# Design review of a minibinder against a Streptomyces polyketide cyclase

The target was a polyketide cyclase from Streptomyces, possibly a single domain of it: MPQVRVSVAVPRTAADVFDFLADGCNLARWHSGVAEIRADRAGTYRYRFPGRRRETLLQRWLDQEGWRISFLGERLWTPLGSQVPRHDFRVAPHGDGCHVDIGVSVRLWGGMVALWPVVEMGWRRDLPEDARRLYRLLTAAGQGGAVADSGAARVRSRQN

The starting design was a 71-residue minibinder: MRFDPDELFRKLRRALSEEGVDTPPSDEGIRAVVRAVARSGDPPLARRVLSDRRLIRALVDVLLDVFGRRR

Predicted complex (target, then binder):
């Protein structure tokens, strides 16, 4: 299954970042694939793609021991075939902060398989900017001075 | 029977302009779809896409899903 990934270093604890990412309602604040989202049932959300009006479902899966979160989209049918998007997050403690791996996988069937390069192109363009928005969001909630980090601008935080 | 990529581009661009989205897919995105259809290599898809409104609609939906933005 083809996948697009980016990584970002965040000057927040892994536990704080994991809790933030595990709340699917936060996705619309930073993730370009999610325009609006609301909780539906435990671990299930209704959201919409930025270009569409209709809501679709997103189901969360947690691996608390592995610091991993997945959001699995429902199958989307078209005359060309179908697709199932999946968003994966992995948090890894690192120094006073953590690294966040952000991934998108899309399973395609039928004629949709021919369009994989288009899907990949969209995410290769958008996911790095999503990571930067996530970084800014998580550092705006923090305190402290400015410290440069690889791929991120600030490391210094309230963490003592 | 040959597939005309410029005709597909114009059809997709016209259909997208009628969608009323706030940030429509770019010409680059449309060209990526046209290229993918041409590279599919199977004559059925390339031949059918220009004459089948359902396939044009499905390609428009892919462009909206990947690149489009509505409020």

The site centred on a helical, largely hydrophobic stretch of the target that included Met112, Leu115, Val118, Val119 and Met121. Target loops carrying Pro50, Arg52, Pro79 and Leu80 flanked it. The binder met this surface with its second and fourth helices and its C-terminal tail.

All structures and outcomes described here were computed, and none was measured in the laboratory. Every mutation was in the binder, and each mutant was compared with its parent sequence, the best design up to that point.

1. Mutating leucine 59 to methionine, in helix 4, gave a design that ranked worse. The leucine had bridged target Leu80 and Leu115, whereas methionine reached only Leu80. A flexible, unbranched chain probably filled this space less well. Binder Arg69 gained a hydrogen bond to the backbone of target Gly122, but the starting design remained the parent.

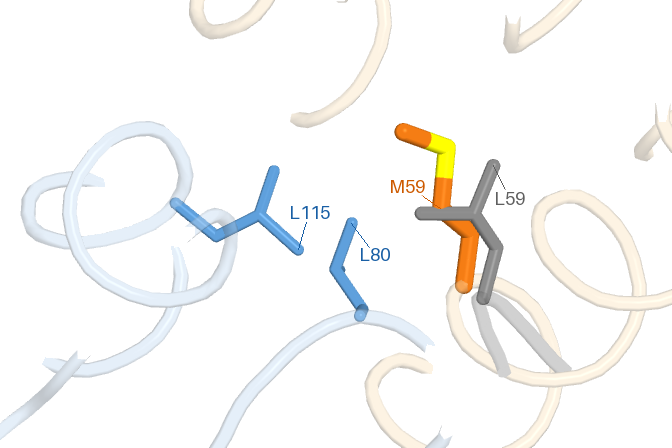
Leucine 59 to methionine beside target Leu80 and Leu115, with the old side chain gray, the new one orange and target residues blue. The close-ups each come from a single predicted structure, whose polar contacts are dashed; the discussion ignores those that don't recur across predictions.

2. Valine 66 to threonine, also in helix 4, was predicted to improve binding. Packing shifted from target Val119 to Val118, and binder Arg69 hydrogen-bonded to the backbone of target Gly122. That bond had also appeared in mutant 1, so it could hardly be the whole explanation. Threonine's valine-like shape and added polarity may have suited the edge of the hydrophobic patch. This mutant became the parent sequence.

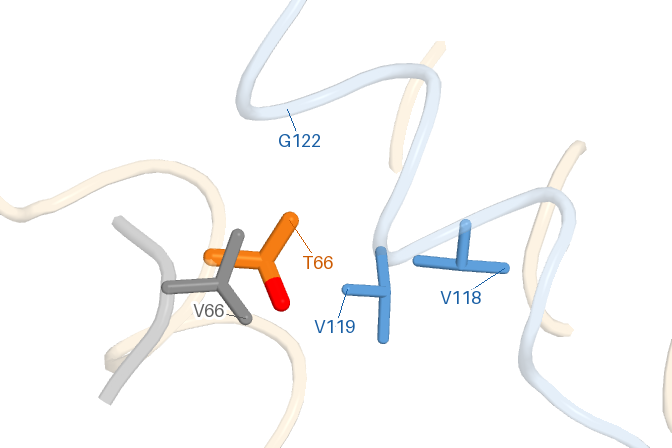
Valine 66 to threonine, with target Val118, Val119 and Gly122.

3. With valine 33 changed to proline, the design ranked far worse. Proline still touched target Val118, but binder Glu28 lost target Met121 and binder Phe67 lost Val118. Lacking a backbone amide hydrogen, proline probably distorted helix 2 and disturbed the packing nearby.

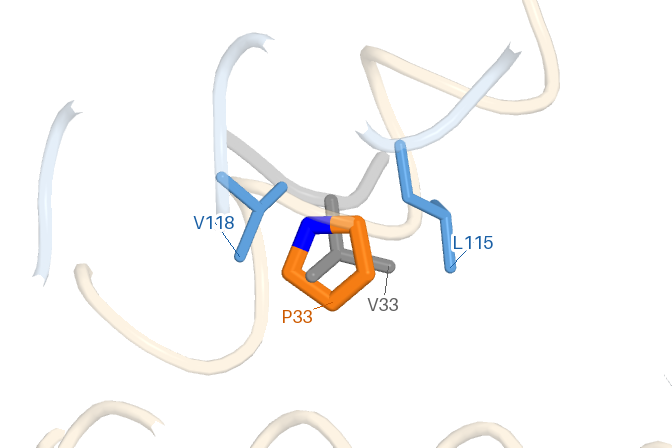
Valine 33 to proline, with target Leu115 and Val118.

4. The mutant taking alanine 36 to phenylalanine was expected to be a much weaker binder. Alanine had sat against target Leu115 from helix 2, and the mutant could not be placed on the target with confidence. The likely reading was that this gap had no room for a ring.

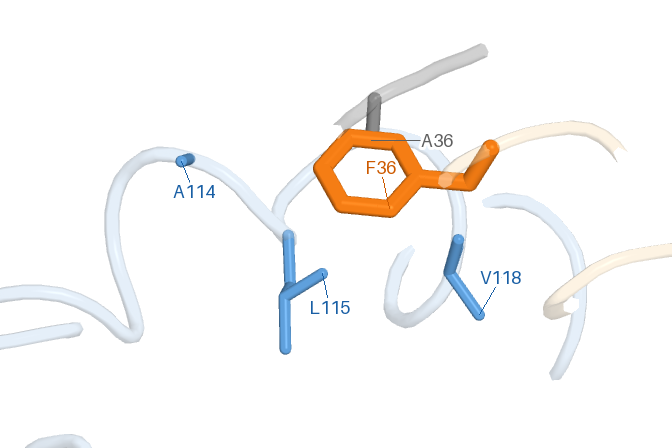
Alanine 36 to phenylalanine, with target Ala114, Leu115 and Val118.

5. Phenylalanine 67 to tryptophan, at the end of helix 4, ranked far worse. Phenylalanine had lain on target Val118 and Met121, with its backbone hydrogen-bonded to target Arg125. Tryptophan packed against Met121 and Arg125 but gave up Val118 and the hydrogen bond, while binder Thr66 slid from Val118 to Val119. The larger ring apparently could not sit the same way.

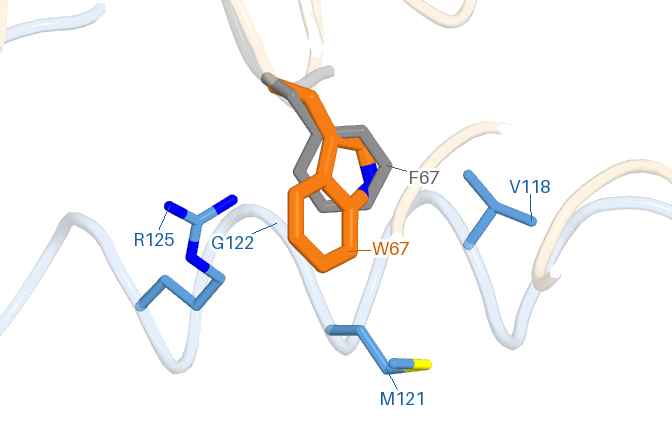
Phenylalanine 67 to tryptophan, with target Val118, Met121, Gly122 and Arg125.

6. Serine 40 to phenylalanine, together with phenylalanine 67 to tyrosine, was predicted to impair binding severely. The new ring on helix 2 packed against target Ala114, which serine had only grazed. Tyrosine, like tryptophan, lost target Val118 and the backbone bond to Arg125. That resemblance cast suspicion on position 67, although neither mutation was tested alone.

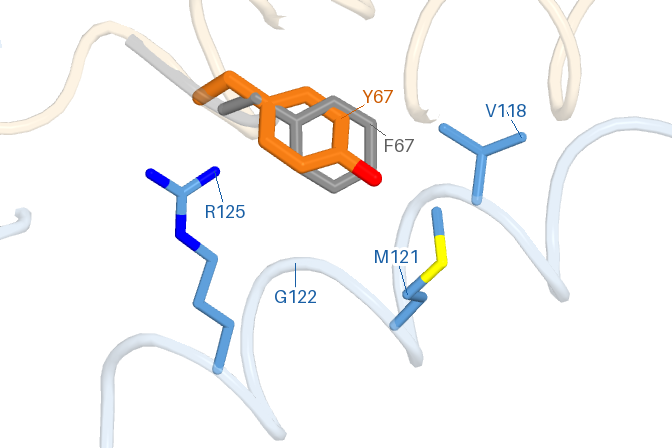
Phenylalanine 67 to tyrosine, with target Val118, Met121, Gly122 and Arg125.

7. Changing arginine 70 to tyrosine made the design rank worse. Arginine had hydrogen-bonded to the backbone of target His31 and lain against Ser32 and the like-charged Arg133. Tyrosine moved to the target loop from Pro50 to Arg53, forming a backbone hydrogen bond with Pro50. Binder Arg69 lost target Ser32 and its bond to Gly122, so relocating the tail seemingly cost more than escaping the repulsion gained.

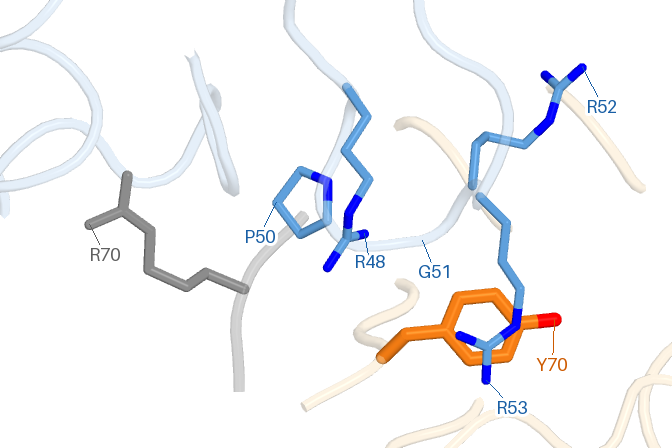
Arginine 70 to tyrosine near target Pro50, Gly51, Arg52 and Arg53, with the old binder laid onto the new pose.

8. A mutant combining aspartate 65 to arginine with threonine 66 to isoleucine ranked far worse. The salt bridge to target Arg52 gave way to a hydrogen bond with target Gln83, and binder Arg57 came close to Arg52. Isoleucine touched more of the target helix, but binder Arg69 lost target Gly122 and Trp123. The charge reversal was a plausible cause, though it was not isolated.

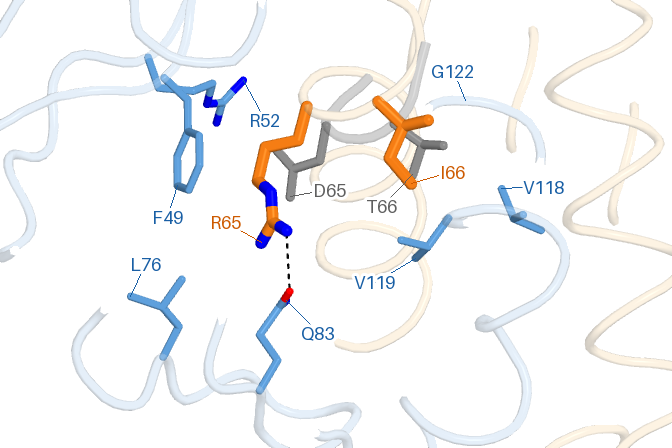
Aspartate 65 to arginine and threonine 66 to isoleucine, with target Phe49, Arg52, Gln83, Val118, Val119 and Gly122.

9. Pairing alanine 32 to proline with valine 62 to isoleucine gave what was expected to be a far weaker binder. Isoleucine kept valine's contacts with target Met112 and Leu115. Proline pressed on target Met121, which alanine had only brushed, while binder Glu28 lost that residue. Strain in helix 2 may have been responsible, but the two effects could not be separated.

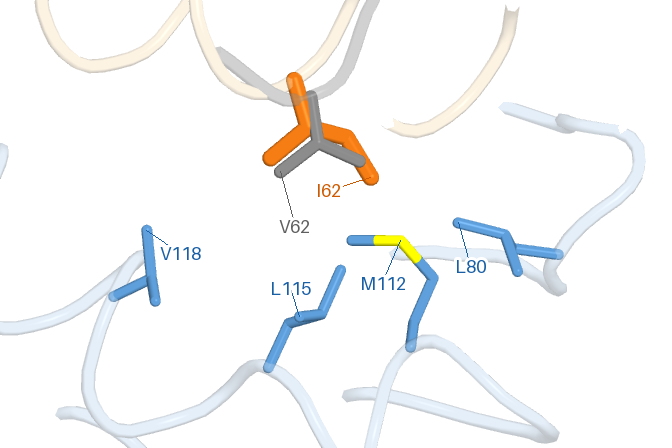
Valine 62 to isoleucine, with target Leu80, Met112, Leu115 and Val118.

10. Valine 33 to histidine plus aspartate 65 to proline ranked far worse. No reliable binding position emerged. Histidine put a polar ring where valine had met target Val118, while proline removed the acid paired with target Arg52 and risked kinking helix 4. Either could have sufficed.

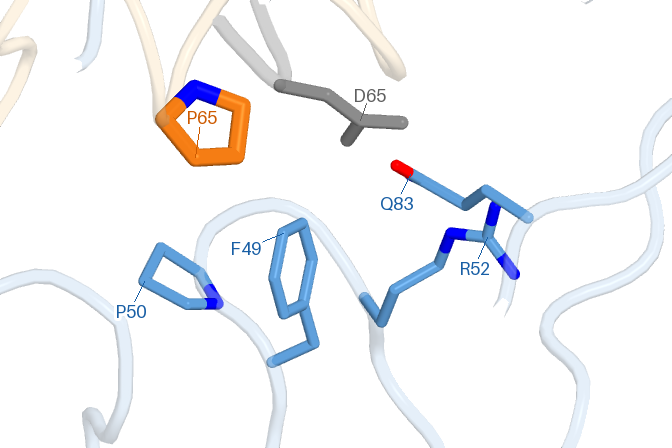
Aspartate 65 to proline, with target Phe49, Pro50, Arg52 and Gln83.

11. Leucine 55 to isoleucine and phenylalanine 67 to isoleucine were together predicted to impair binding greatly. Position 55 kept target Leu80, and position 67 kept target Val118 and Met121 but lost its backbone bond to Arg125. Binder Thr66 shifted to target Val119. These modest changes did not fully explain the drop, although isoleucine's branching near the backbone suits helices less well.

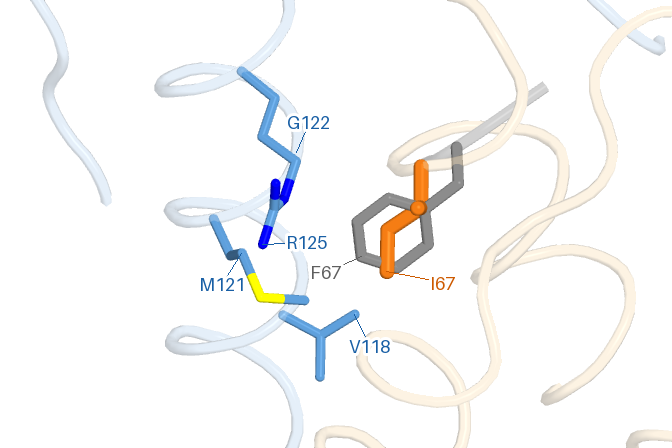
Phenylalanine 67 to isoleucine, with target Val118, Met121, Gly122 and Arg125.

12. The tail mutation arginine 69 to glutamine ranked worse. Arginine had formed a salt bridge with target Asp126, bonded to the Gly122 backbone and packed against Ser32, Pro50 and Trp123. The shorter, neutral glutamine only skimmed the surface, suggesting that reach and positive charge mattered here.

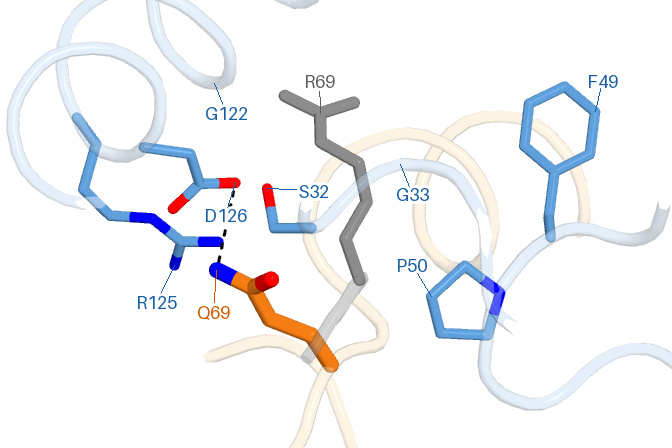
Arginine 69 to glutamine, with target Ser32, Pro50, Gly122, Arg125 and Asp126.

13. When threonine 66 went to alanine and arginine 69 to serine, the mutant was expected to be a weaker binder. Alanine scarcely reached target Val118, and serine held no lasting contact, forfeiting the salt bridge to target Asp126. This agreed with mutant 12, but left the alanine's own share unknown.

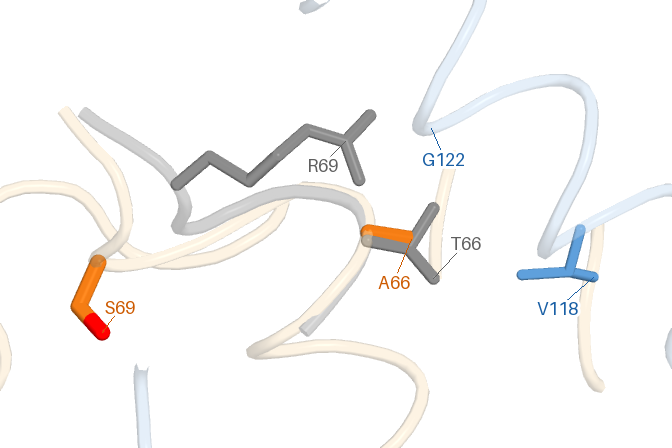
Threonine 66 to alanine and arginine 69 to serine near target Val118 and Gly122, with the old binder laid onto the new pose.

14. Alanine 58 to methionine, in helix 4, ranked far worse. Methionine extended alanine's contact with target Leu80 to Thr78 and Pro79, but binder Val62 came away from target Met112 and Leu115. The longer side chain probably propped the helix off the main hydrophobic patch.

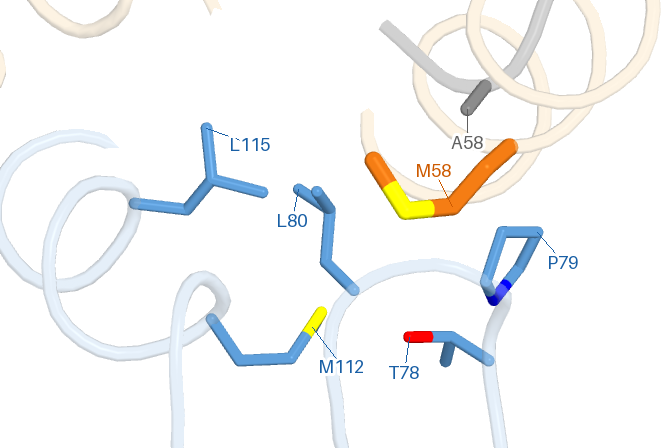
Alanine 58 to methionine, with target Thr78, Pro79, Leu80, Met112 and Leu115.

15. Valine 33 to threonine, alongside phenylalanine 67 to isoleucine, was predicted to impair binding sharply. Threonine loosened the contact with target Val118. Isoleucine kept Val118 and the backbone bond to target Arg125 but lost Met121, and binder Arg69 lost its bond to target Gly122. Both mutations plausibly weakened the hydrophobic packing, in unknown proportions.

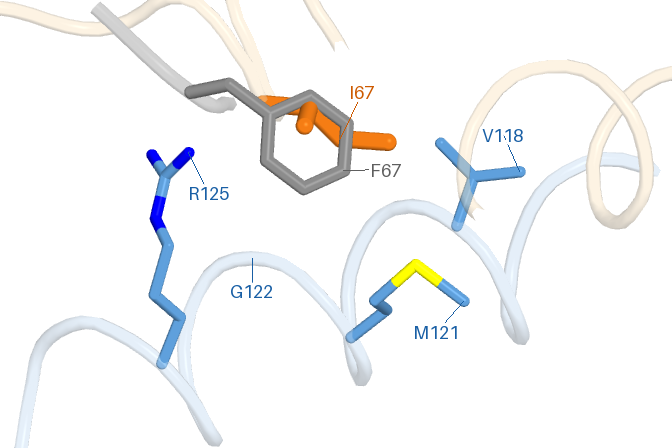
Phenylalanine 67 to isoleucine, with target Val118, Met121, Gly122 and Arg125.

16. The combination of glycine 29 to tyrosine and leucine 59 to isoleucine ranked far worse. Tyrosine added packing from helix 2 onto target Met121, and binder Arg70 gained a salt bridge to target Asp126. Isoleucine, however, lost target Leu115 and hardly met Leu80. This recalled mutant 1, though the tyrosine may also have contributed.

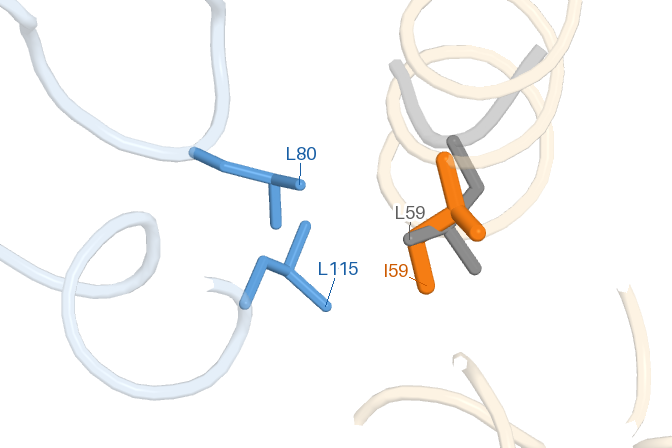
Leucine 59 to isoleucine, with target Leu80 and Leu115.

17. Leucine 59 to alanine was expected to make a much weaker binder. Alanine lost target Leu115 and kept only a glancing contact with Leu80, presumably leaving a cavity. Every replacement at this position had lost Leu115, which suggested that spanning both target leucines required leucine's particular length and shape.

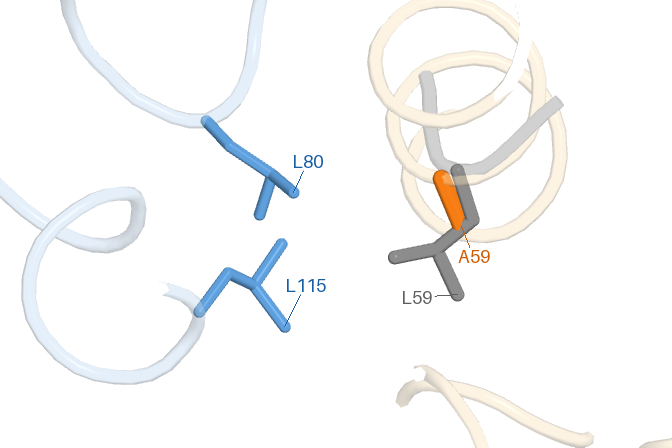
Leucine 59 to alanine, with target Leu80 and Leu115.

18. Glutamate 18 to alanine, made with valine 62 to phenylalanine, ranked better. Position 18, in helix 1, had no lasting target contact in either form. Phenylalanine retained target Met112 and Leu115 and also reached Val118 and Val119, although binder Asp65 lost target Phe49 and binder Arg69 lost target Pro50. Fuller hydrophobic coverage was the likelier cause, but the ring was never tested alone. Both mutations passed into the new parent sequence.

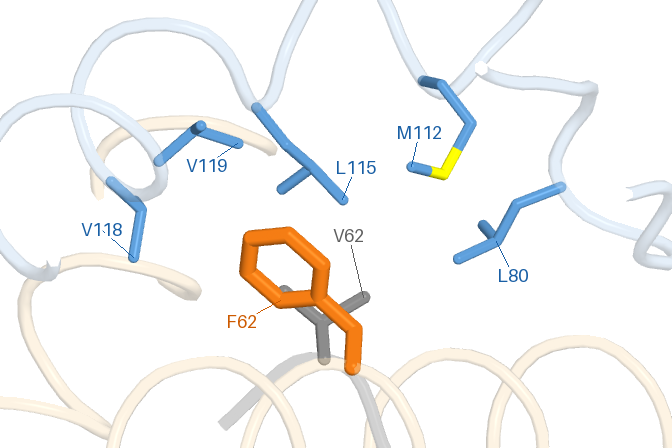
Valine 62 to phenylalanine, with target Leu80, Met112, Leu115, Val118 and Val119.

19. Serine 17 to alanine with glycine 29 to glutamine was predicted to impair binding. Position 17 stayed clear of the target, while glutamine brushed target Met121 and Arg125. Binder Thr66 lost target Val118, binder Phe67 lost Arg125, and binder Arg69 lost its bond to target Gly122. The added side chain may have nudged the end of helix 4, though the mutations were not separated.

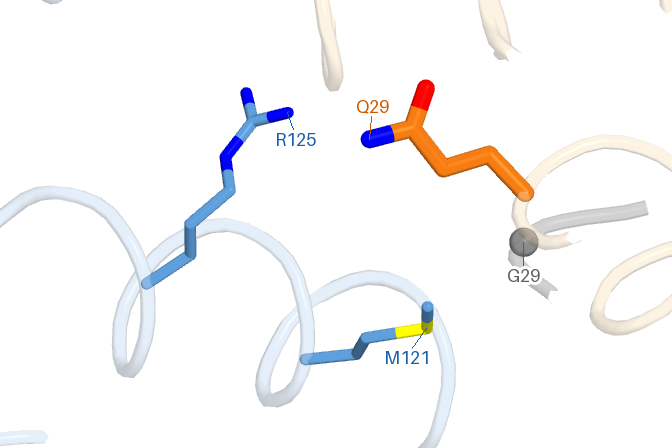
Glycine 29 to glutamine, with target Met121 and Arg125.

The best design was mutant 18, which carried glutamate 18 to alanine, valine 62 to phenylalanine and valine 66 to threonine. It ranked far better than the start and had a confidently predicted interface.

Its sequence was: MRFDPDELFRKLRRALSAEGVDTPPSDEGIRAVVRAVARSGDPPLARRVLSDRRLIRALVDFLLDTFGRRR

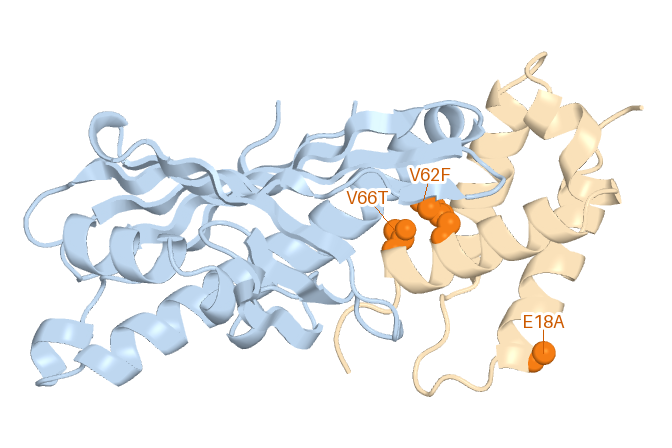
The final complex, with the target pale blue, the binder pale orange and side chains that differ from the start as orange spheres.

The predictions favored close hydrophobic packing from helix 4. Binder Leu59 bridged target Leu80 and Leu115, Phe62 covered the patch from target Met112 to Val119, and Phe67 lay across target Val118 and Met121. No replacement tried at 59 or 67 did as well. Binder Val33 added packing on target Val118, while positions 36 and 58 appeared to need a side chain as small as alanine.

Around that core, the predictions favored threonine over valine at 66 and complementary charges, with binder Arg69 paired to target Asp126 and, on less direct evidence, binder Asp65 to target Arg52. They argued against proline within the contacting helices, bulk in the tight gaps, and mutations that added peripheral contacts while loosening the central packing or the hold of Arg69.